# Nanobody mutations against archease

The target is the protein archease, possibly a single domain of it.

Target sequence: MKFKFIENLTSDVMFEAYGKDLKELFENSAIALFNVICKISKVKTIKFVEVEIEGENIEDLLINWLQELIALVDIKEMFFSKFEILEISEKKLKAKVYGEKISPEKGETVVKAVTYHNFKLEKNKKGYTTRVVFDI

Starting nanobody, numbered sequentially along the chain: EVQLVESGGGLVQAGGSLRLSCAASGSISSFSVMGWYRQAPGKQRVVVASITSRGYANYSNSVKGRFTISRDNAKNTVYLQMNSLKPEDTAVYYCWLRALGGKSYWGQGTQVTVSS

Predicted complex (target, then binder):
């Protein structure tokens, strides 16, 4: 299971994402985000954007990763559907993110920000689990 | 290149207030997020608050309801209004911003000391 959405009472969206390693966790978290933002199965991978993200620790890095993707939707006017982590450590990542220019019919929900509220990131012997709340 | 200058730190009694500011200078095109981190003695640097270019603010649980982040895009400046200060808020506070593409910039830090 890559991720699942958790029912929430307010104007936000909560999901859990999973990965056997950090690369998979971060990629699956991005897929979950774009399942909220757009009809991800209809977004073609004809363009890409390169990103480098820093954080003070892995939790901060994940938040900064997702926040950057939200900002890219607005500033580049693109939706993304493929996320390729090229390098990742607990404090830094490099990635290519693939998509295309926004078509209004492919949009779903505007995500305003990633929140620190109820955020969790845990490692066990089977891998990583994170829980993230988006403000919509 | 971008340079960040913090100001507004100092010594204050518990229950008091301080306002931090951070002005960004240099070649600045667009920032996806601006914010504040803090580092208490012997501890990791942790996020305090952040604010997006559209003005959406996010706060750590320890400061929510007491601190307010804001930004002035015309001045390329981010502010942190810190109310109801507690001794556990004592730390070096770092201004931080992330440019589009993910590159981060950090200020030199400003000391905040809250006495009981």
């Amino acid at each position: 299971m890559k991720f699942k959405f958790i029912e929430n009472l307010t104007s936000d969206v909560m999901f859990e994402a999973y990965g056997k390693d950090l690369k998979e966790l971060f990629e699956n978290s991005a897929i979950a985000l774009f399942n909220v933002i757009c009809k991800i199965s209809k977004v073609k991978t004809i363009k890409f954007v390169e990103v480098e993200i820093e954080g003070e620790n892995i939790e901060d890095l994940l938040i900064n990763w997702l926040q950057e993707l939200i900002a890219l939707v607005d500033i580049k006017e693109m939706f993304f559907s493929k996320f390729e982590i090229l390098e990742i450590s607990e404090k830094k990542l490099k990635a290519k993110v693939y998509g295309e220019k926004i078509s209004p019919e492919k949009g779903e929900t505007v995500v305003k920000a990633v929140t620190y509220h109820n955020f969790k990131l845990e490692k066990n012997k089977k891998g990583y689990t994170t829980r993230v709340v988006f403000d919509i | 290149e971008v340079q960040l200058v913090e100001s507004g730190g100092g010594l204050v009694q518990a229950g008091g207030s301080l306002r931090l500011s951070c002005a960004a200078s240099g070649s600045i095109s667009s920032f996806s997020v601006m914010g504040w981190y803090r580092q208490a003695p012997g501890k990791q640097r942790v996020v305090v608050a952040s604010i997006t270019s559209r003005g959406y603010a996010n706060y750590s649980n320890s400061v929510k309801g007491r601190f307010t982040i804001s930004r002035d895009n015309a001045k390329n400046t981010v502010y942190l209004q810190m109310n109801s200060l507690k001794p556990e808020d004592t730390a070096v506070y770092y201004c931080w911003l992330r440019a589009l593409g993910g590159k981060s910039y950090w200020g030199q830090g400003t000391q905040v000391t809250v006495s009981s």

All structures and outcomes here are computed predictions, and none has been tested experimentally.

## Design 1: R54->N

Binder R54, in CDR2, forms a salt bridge with D74 on a target helix. With asparagine in its place, the modelled interface deteriorates, and the starting nanobody remains the current lead. The variant has no reliable pose, but a shorter, neutral side chain probably cannot make up for the lost charge pair.

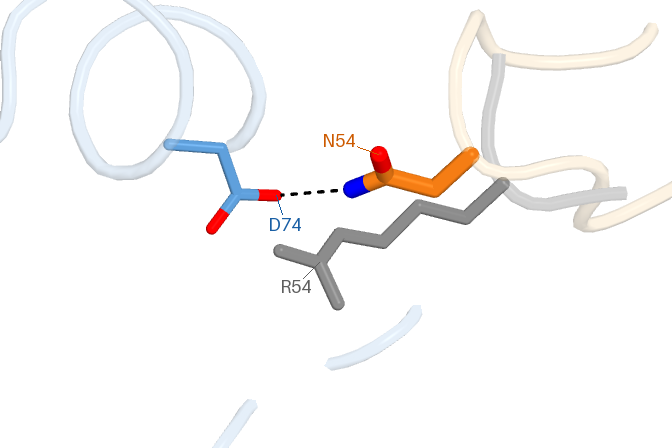
R54->N beside target D74, with the old side chain in gray, the new one in orange and target residues in blue. Here and below, any dashes link polar atoms that lie close in one sampled model; the text goes by what most predictions agree on, which may be fewer bonds.

## Design 2: N58->D

In CDR2, N58 hydrogen-bonds to the backbone of target V114 and Y116 and lies against T115 and Y116. The modelled interface deteriorates with aspartate, and the mutation is dropped. The binder's placement is uncertain. Aspartate keeps the shape of asparagine but adds a negative charge, which may be costly so close to the target's backbone.

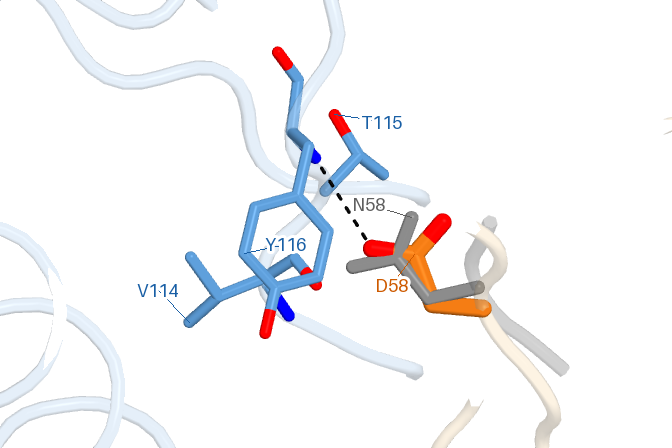
N58->D with target V114, T115 and Y116.

## Design 3: Y56->S

The ring of CDR2 residue Y56 rests against target K112. Cutting it back to serine makes the modelled interface deteriorate, so tyrosine stays. No dependable pose emerges, though serine is plausibly too small to cover the lysine's long hydrocarbon stem.

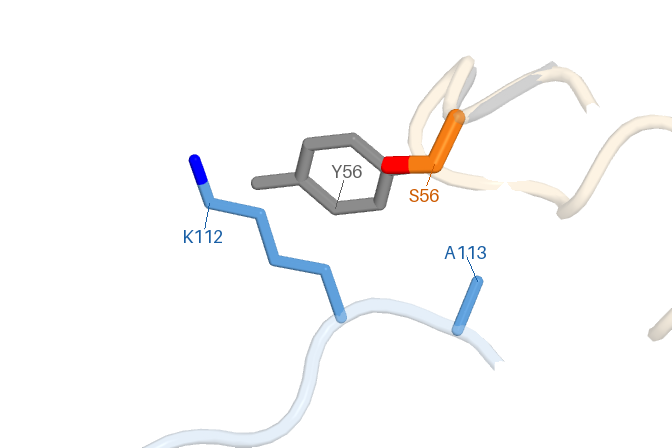
Y56->S, overlaid on the current lead's pose, with target K112 and A113.

## Design 4: G101->L

G101 in CDR3 uses its backbone to hydrogen-bond with target E68 and with the backbone of target E52. With leucine here, the modelled interface deteriorates and the current lead stands. The new contacts cannot be assigned. Glycine may allow a close approach or a loop shape that a side chain hinders.

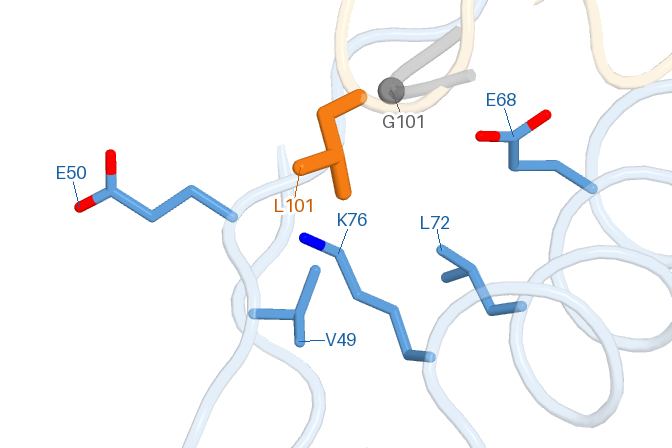
G101->L among target V49, E50, E68, L72 and K76.

## Design 5: S32->N, A57->I and G101->S

Binder S32, in CDR1, and G101 both hydrogen-bond to target E68, while A57 in CDR2 has no consistent partner. The modelled interface deteriorates, and none of the mutations is kept. The pose is unresolved. Losing the glycine could matter again, but its effect cannot be separated from the other changes.

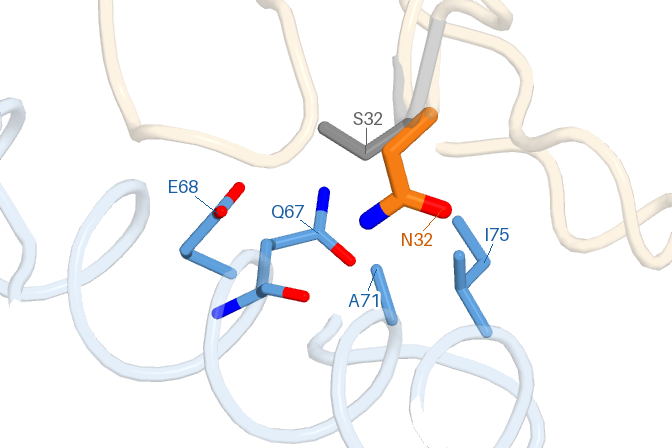
S32->N, overlaid on the current lead's pose, with target Q67, E68, A71 and I75.

## Design 6: T52->L, S53->Y and S104->P

In CDR2, T52 only grazes target Q67 and K112, and S53 makes no lasting contact. S104 in CDR3 just reaches target E54. The modelled interface improves greatly, and this design becomes the current lead.

Binder L52 now packs against target I70, Y53 against target I75, and P104 against target E54. Binder R98 also gains a hydrogen bond to the backbone of target N64. Larger side chains probably help by covering nonpolar parts of the helix that small polar ones leave exposed, although no single mutation can take the credit.

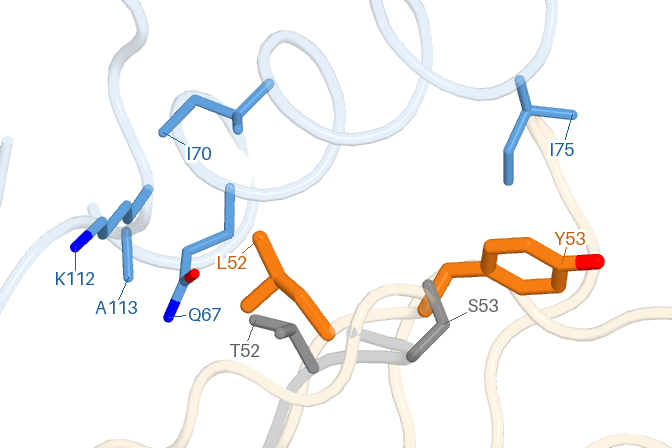
T52->L and S53->Y with target Q67, I70, I75, K112 and A113.

## Design 7: L52->I, Y56->R and N58->R

Binder L52 touches target I70, Y56 meets target K112, and N58 bonds to the backbone of target V114 and Y116. Changing all three makes the modelled interface deteriorate sharply, so design 6 remains the current lead. There is no trustworthy pose to inspect. The arginines may be repelled by target K112, and isoleucine may fit differently from leucine.

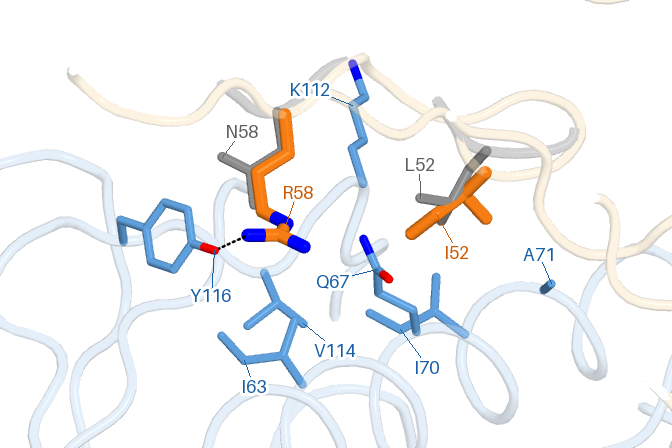
N58->R and L52->I near target Q67, I70, K112, V114 and Y116.

## Design 8: S32->R, Y59->R and L100->F

Binder S32 hydrogen-bonds to target E68, and Y59 in CDR2 brushes target Y116. L100 in CDR3 sits against target L72, I75 and K76. The result is a large deterioration of the modelled interface, and the set is discarded. With the binder's position unsettled, crowding of the helix by bulkier residues at 32 and 100 is only a possibility.

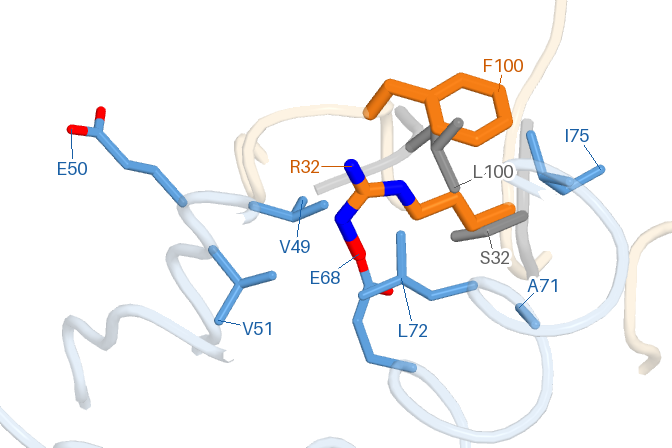
L100->F and S32->R near target E68, A71, L72 and I75.

## Design 9: V33->Q, S50->T and N58->L

V33 in CDR1 has only marginal contact with target E68, and S50 in CDR2 hydrogen-bonds to target Y116. Binder N58 bonds to the backbone of target V114 and Y116. The modelled interface improves, and all three mutations pass into the current lead.

Q33 lies against target Q67, and T50 keeps the bond to Y116. L58 gives up the backbone bonds and packs against target A113, T115 and Y116. Binder L52 shifts from target I70 to A113, while binder W96 loosens from target N64. Added packing may outweigh the lost hydrogen bonds, but this design alone does not show which mutation helps.

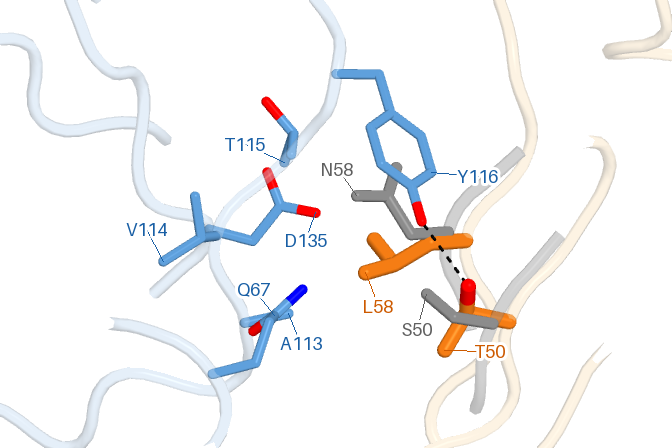
N58->L and S50->T with target Q67, A113, V114, T115 and Y116.

## Design 10: L52->A, Y59->M and G101->R

In the current lead, L52 contacts target Q67 and A113, Y59 skims target Y116, and the G101 backbone bonds to target E68. The modelled interface deteriorates severely, and nothing is carried forward. No clear pose is predicted. Alanine presumably loses packing, while arginine may disturb CDR3 even though target glutamates lie nearby.

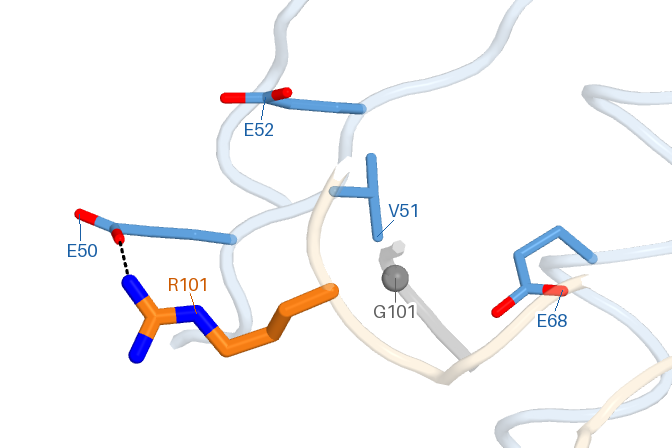
G101->R with target E50, V51, E52 and E68.

## Design 11: Q33->R, L58->N and A99->G

Binder Q33 rests on target Q67, L58 covers target A113, T115 and Y116, and A99 in CDR3 lightly touches target E68. Under these mutations the modelled interface deteriorates steeply, leaving design 9 as the current lead. The pose is too uncertain to explain why. Arginine may be too long for position 33, or glycine may make CDR3 too flexible.

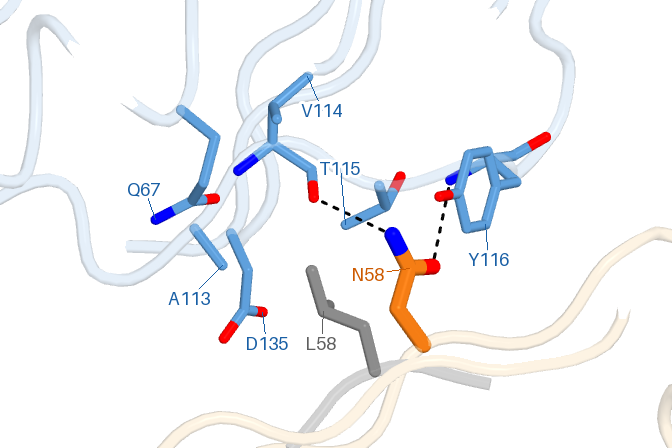
L58->N with target Q67, A113, V114, T115 and Y116.

## Design 12: Y53->F, L58->I and G102->L

Binder Y53 lies against target D74 and I75, and L58 against target A113, T115 and Y116. G102 in CDR3 grazes target E52. The modelled interface deteriorates greatly, and the mutations are set aside.

F53 keeps the tyrosine's packing partners and L102 still hardly reaches E52, but I58 retains only Y116. Isoleucine branches closer to the backbone and may cover this patch less well than leucine, though the other mutations could also contribute.

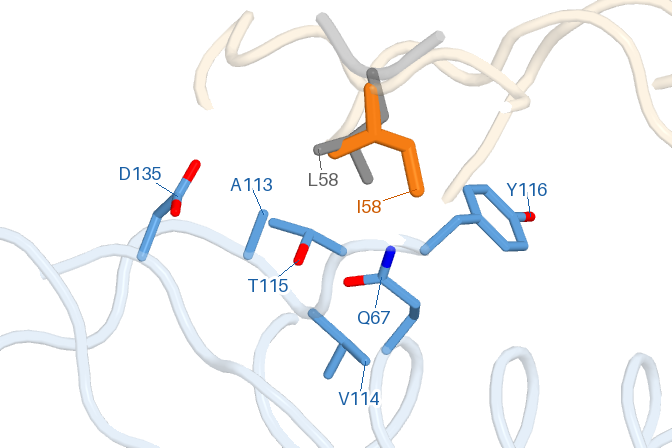
L58->I with target Q67, A113, V114, T115 and Y116.

## Design 13: S32->M, W96->H and L100->Y

Binder S32 bonds to target E68, and W96 in CDR3 only brushes target N64. Binder L100 nestles among target E68, A71, L72, I75 and K76. A large deterioration of the modelled interface follows, so the current lead holds.

Neither M32 nor H96 finds a steady partner, and Y100 loses E68 and A71. Binder Y53 leaves I75 to touch A71 and hydrogen-bond to target D74, against which binder R54 no longer packs. The missing serine bond and a poorer fit at 100 are plausible causes.

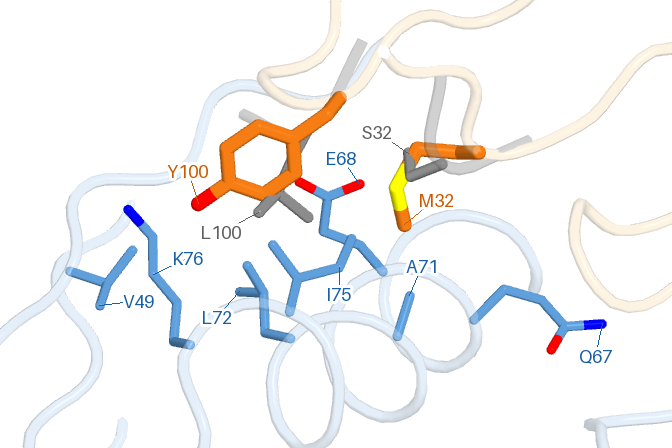
L100->Y and S32->M near target E68, A71, L72, I75 and K76.

## Design 14: W96->E

Binder W96, in light contact with target N64, is now mutated alone. The modelled interface is essentially unchanged, and the current lead keeps tryptophan. E96 has no persistent target contact, binder R98 settles against N64, and binder L100 loses target K76. The tryptophan seems to contribute little in this background.

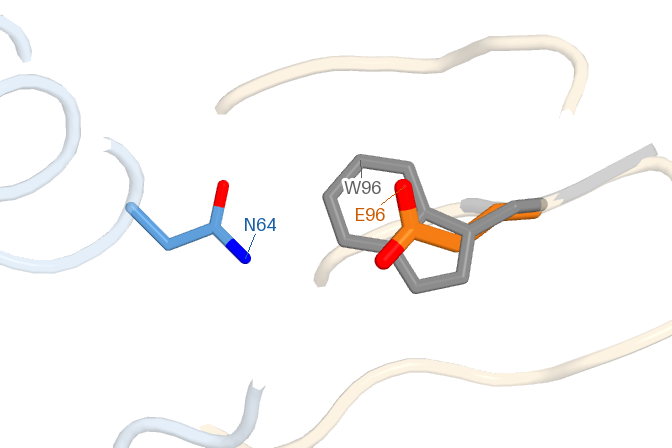
W96->E beside target N64.

## Design 15: T50->S

Binder T50 hydrogen-bonds to target Y116, and this mutation restores the original serine. The modelled interface improves, making this design the current lead.

S50 merely grazes target Q67, but binder L52 regains target I70, L58 reaches Q67, and W96 returns to target N64. The bond from binder G101 to target E68 is lost. Removing a methyl group may let the neighbours settle closer. The result also suggests that the gain in design 9 comes from Q33, L58 or both.

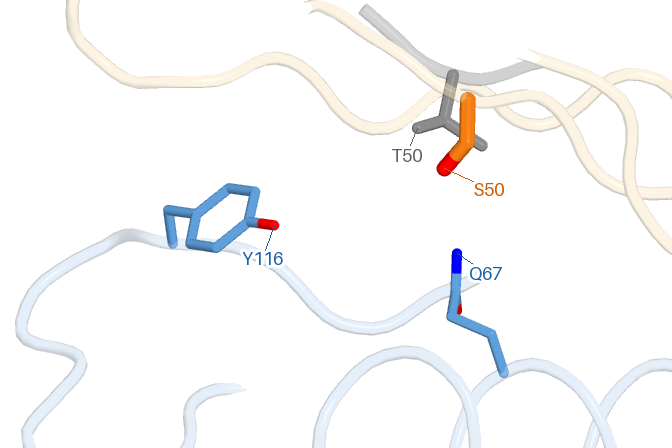
T50->S with target Q67 and Y116.

## Design 16: M34->V, R54->N and L58->N

M34 in CDR1 has no regular target contact. Binder R54 forms its salt bridge with target D74, and L58 touches target Q67, T115 and Y116. Here the modelled interface deteriorates, and design 15 stays the current lead.

N54 bonds to the target backbone at K112, and N58 does so at V114 and Y116. Binder S50 bonds to Y116, and Y53 engages target A71 and D74. However, binder Q33 loses its hold on target N64, Q67 and E68. The added hydrogen bonds apparently do not repay that loss and the missing salt bridge.

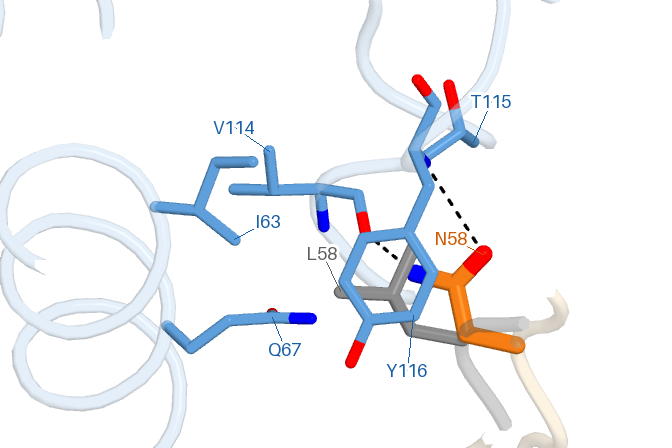
L58->N with target I63, Q67, V114, T115 and Y116.

## Design 17: S32->H, Y56->D and L100->W

Binder S32 bonds to target E68, Y56 leans on target K112, and L100 meets target L72, I75 and K76. The modelled interface deteriorates heavily, and the current lead is retained. The variant cannot be placed reliably. Rings at 32 and 100 may crowd the helix, and aspartate, despite a charge that complements lysine, lacks tyrosine's broad surface.

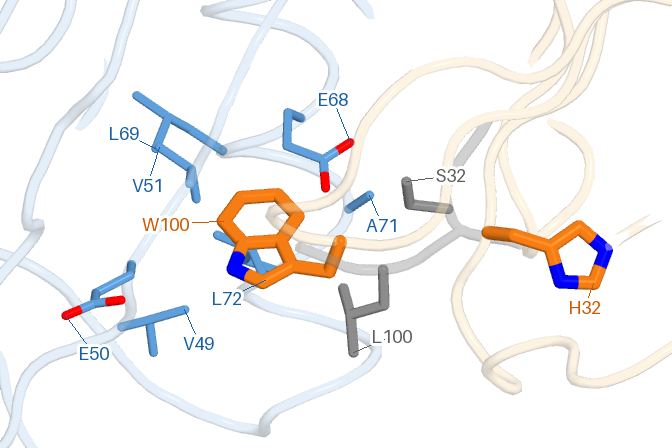
L100->W and S32->H, overlaid on the current lead's pose, near target E68, L69, A71 and L72.

## Design 18: R54->N

Binder R54 both packs against target D74 and pairs with its charge. When asparagine alone is introduced into the current lead, the modelled interface deteriorates, so arginine stays.

As in design 16, N54 bonds to the backbone of target K112, binder Y53 engages target A71 and D74, and binder Q33 loses target N64, Q67 and E68. This mutation is therefore enough to produce that rearrangement, which suggests that the salt bridge helps position the binder along the helix.

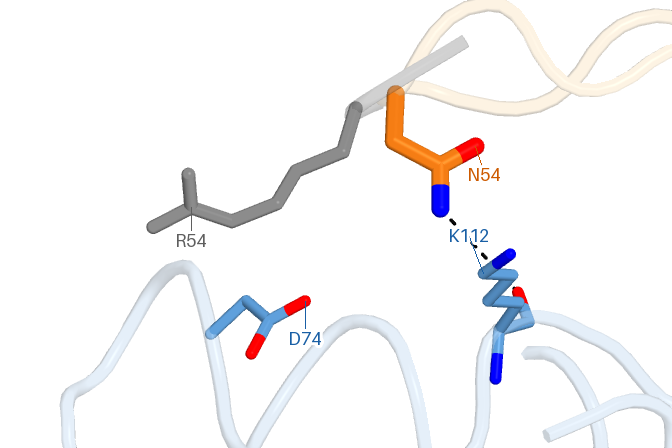
R54->N with target D74 and K112.

## Final design: V33->Q, T52->L, S53->Y, N58->L and S104->P

Design 15 is the best overall. Its modelled interface improves greatly on that of the starting nanobody and is predicted with confidence.

Final sequence: EVQLVESGGGLVQAGGSLRLSCAASGSISSFSQMGWYRQAPGKQRVVVASILYRGYALYSNSVKGRFTISRDNAKNTVYLQMNSLKPEDTAVYYCWLRALGGKPYWGQGTQVTVSS

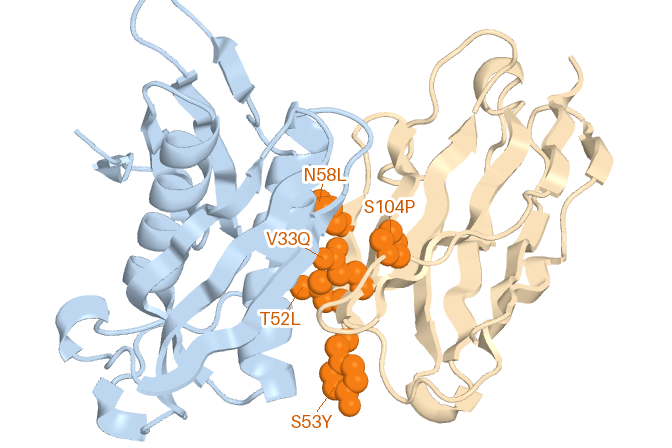
The whole final complex, with the target in pale blue, the binder in pale orange and side chains that differ from the start as orange spheres.

## What archease wants from a binder

The predictions favor nonpolar packing along the target helix and the A113 to Y116 segment. Binder L52 covers target Q67, I70 and A113, Y53 meets I75, L58 lies on Q67, T115 and Y116, and L100 sits against L72, I75 and K76. Binder Y56 covers target K112, and P104 touches target E54. Among these, only Y56 is tested alone.

They also favor polar partners for the target's acidic residues. The clearest case is arginine at binder position 54, opposite target D74. Serine at 32 and glutamine at 33 hydrogen-bond to target E68, while the unmutated framework residues Y37 and R45 engage target D60 and E56. Small residues are preferred at binder positions 50 (serine) and 101 (glycine), whereas 96 tolerates glutamate in the background tested.

The predictions disfavor asparagine at binder position 54, serine at 56, aspartate at 58 and leucine at 101. Larger residues at 32 and aromatic rings at 100 also look unfavorable, although they appear only alongside other mutations. Extra hydrogen bonds do not guarantee a better modelled interface when they come at the expense of packing or the salt bridge to target D74.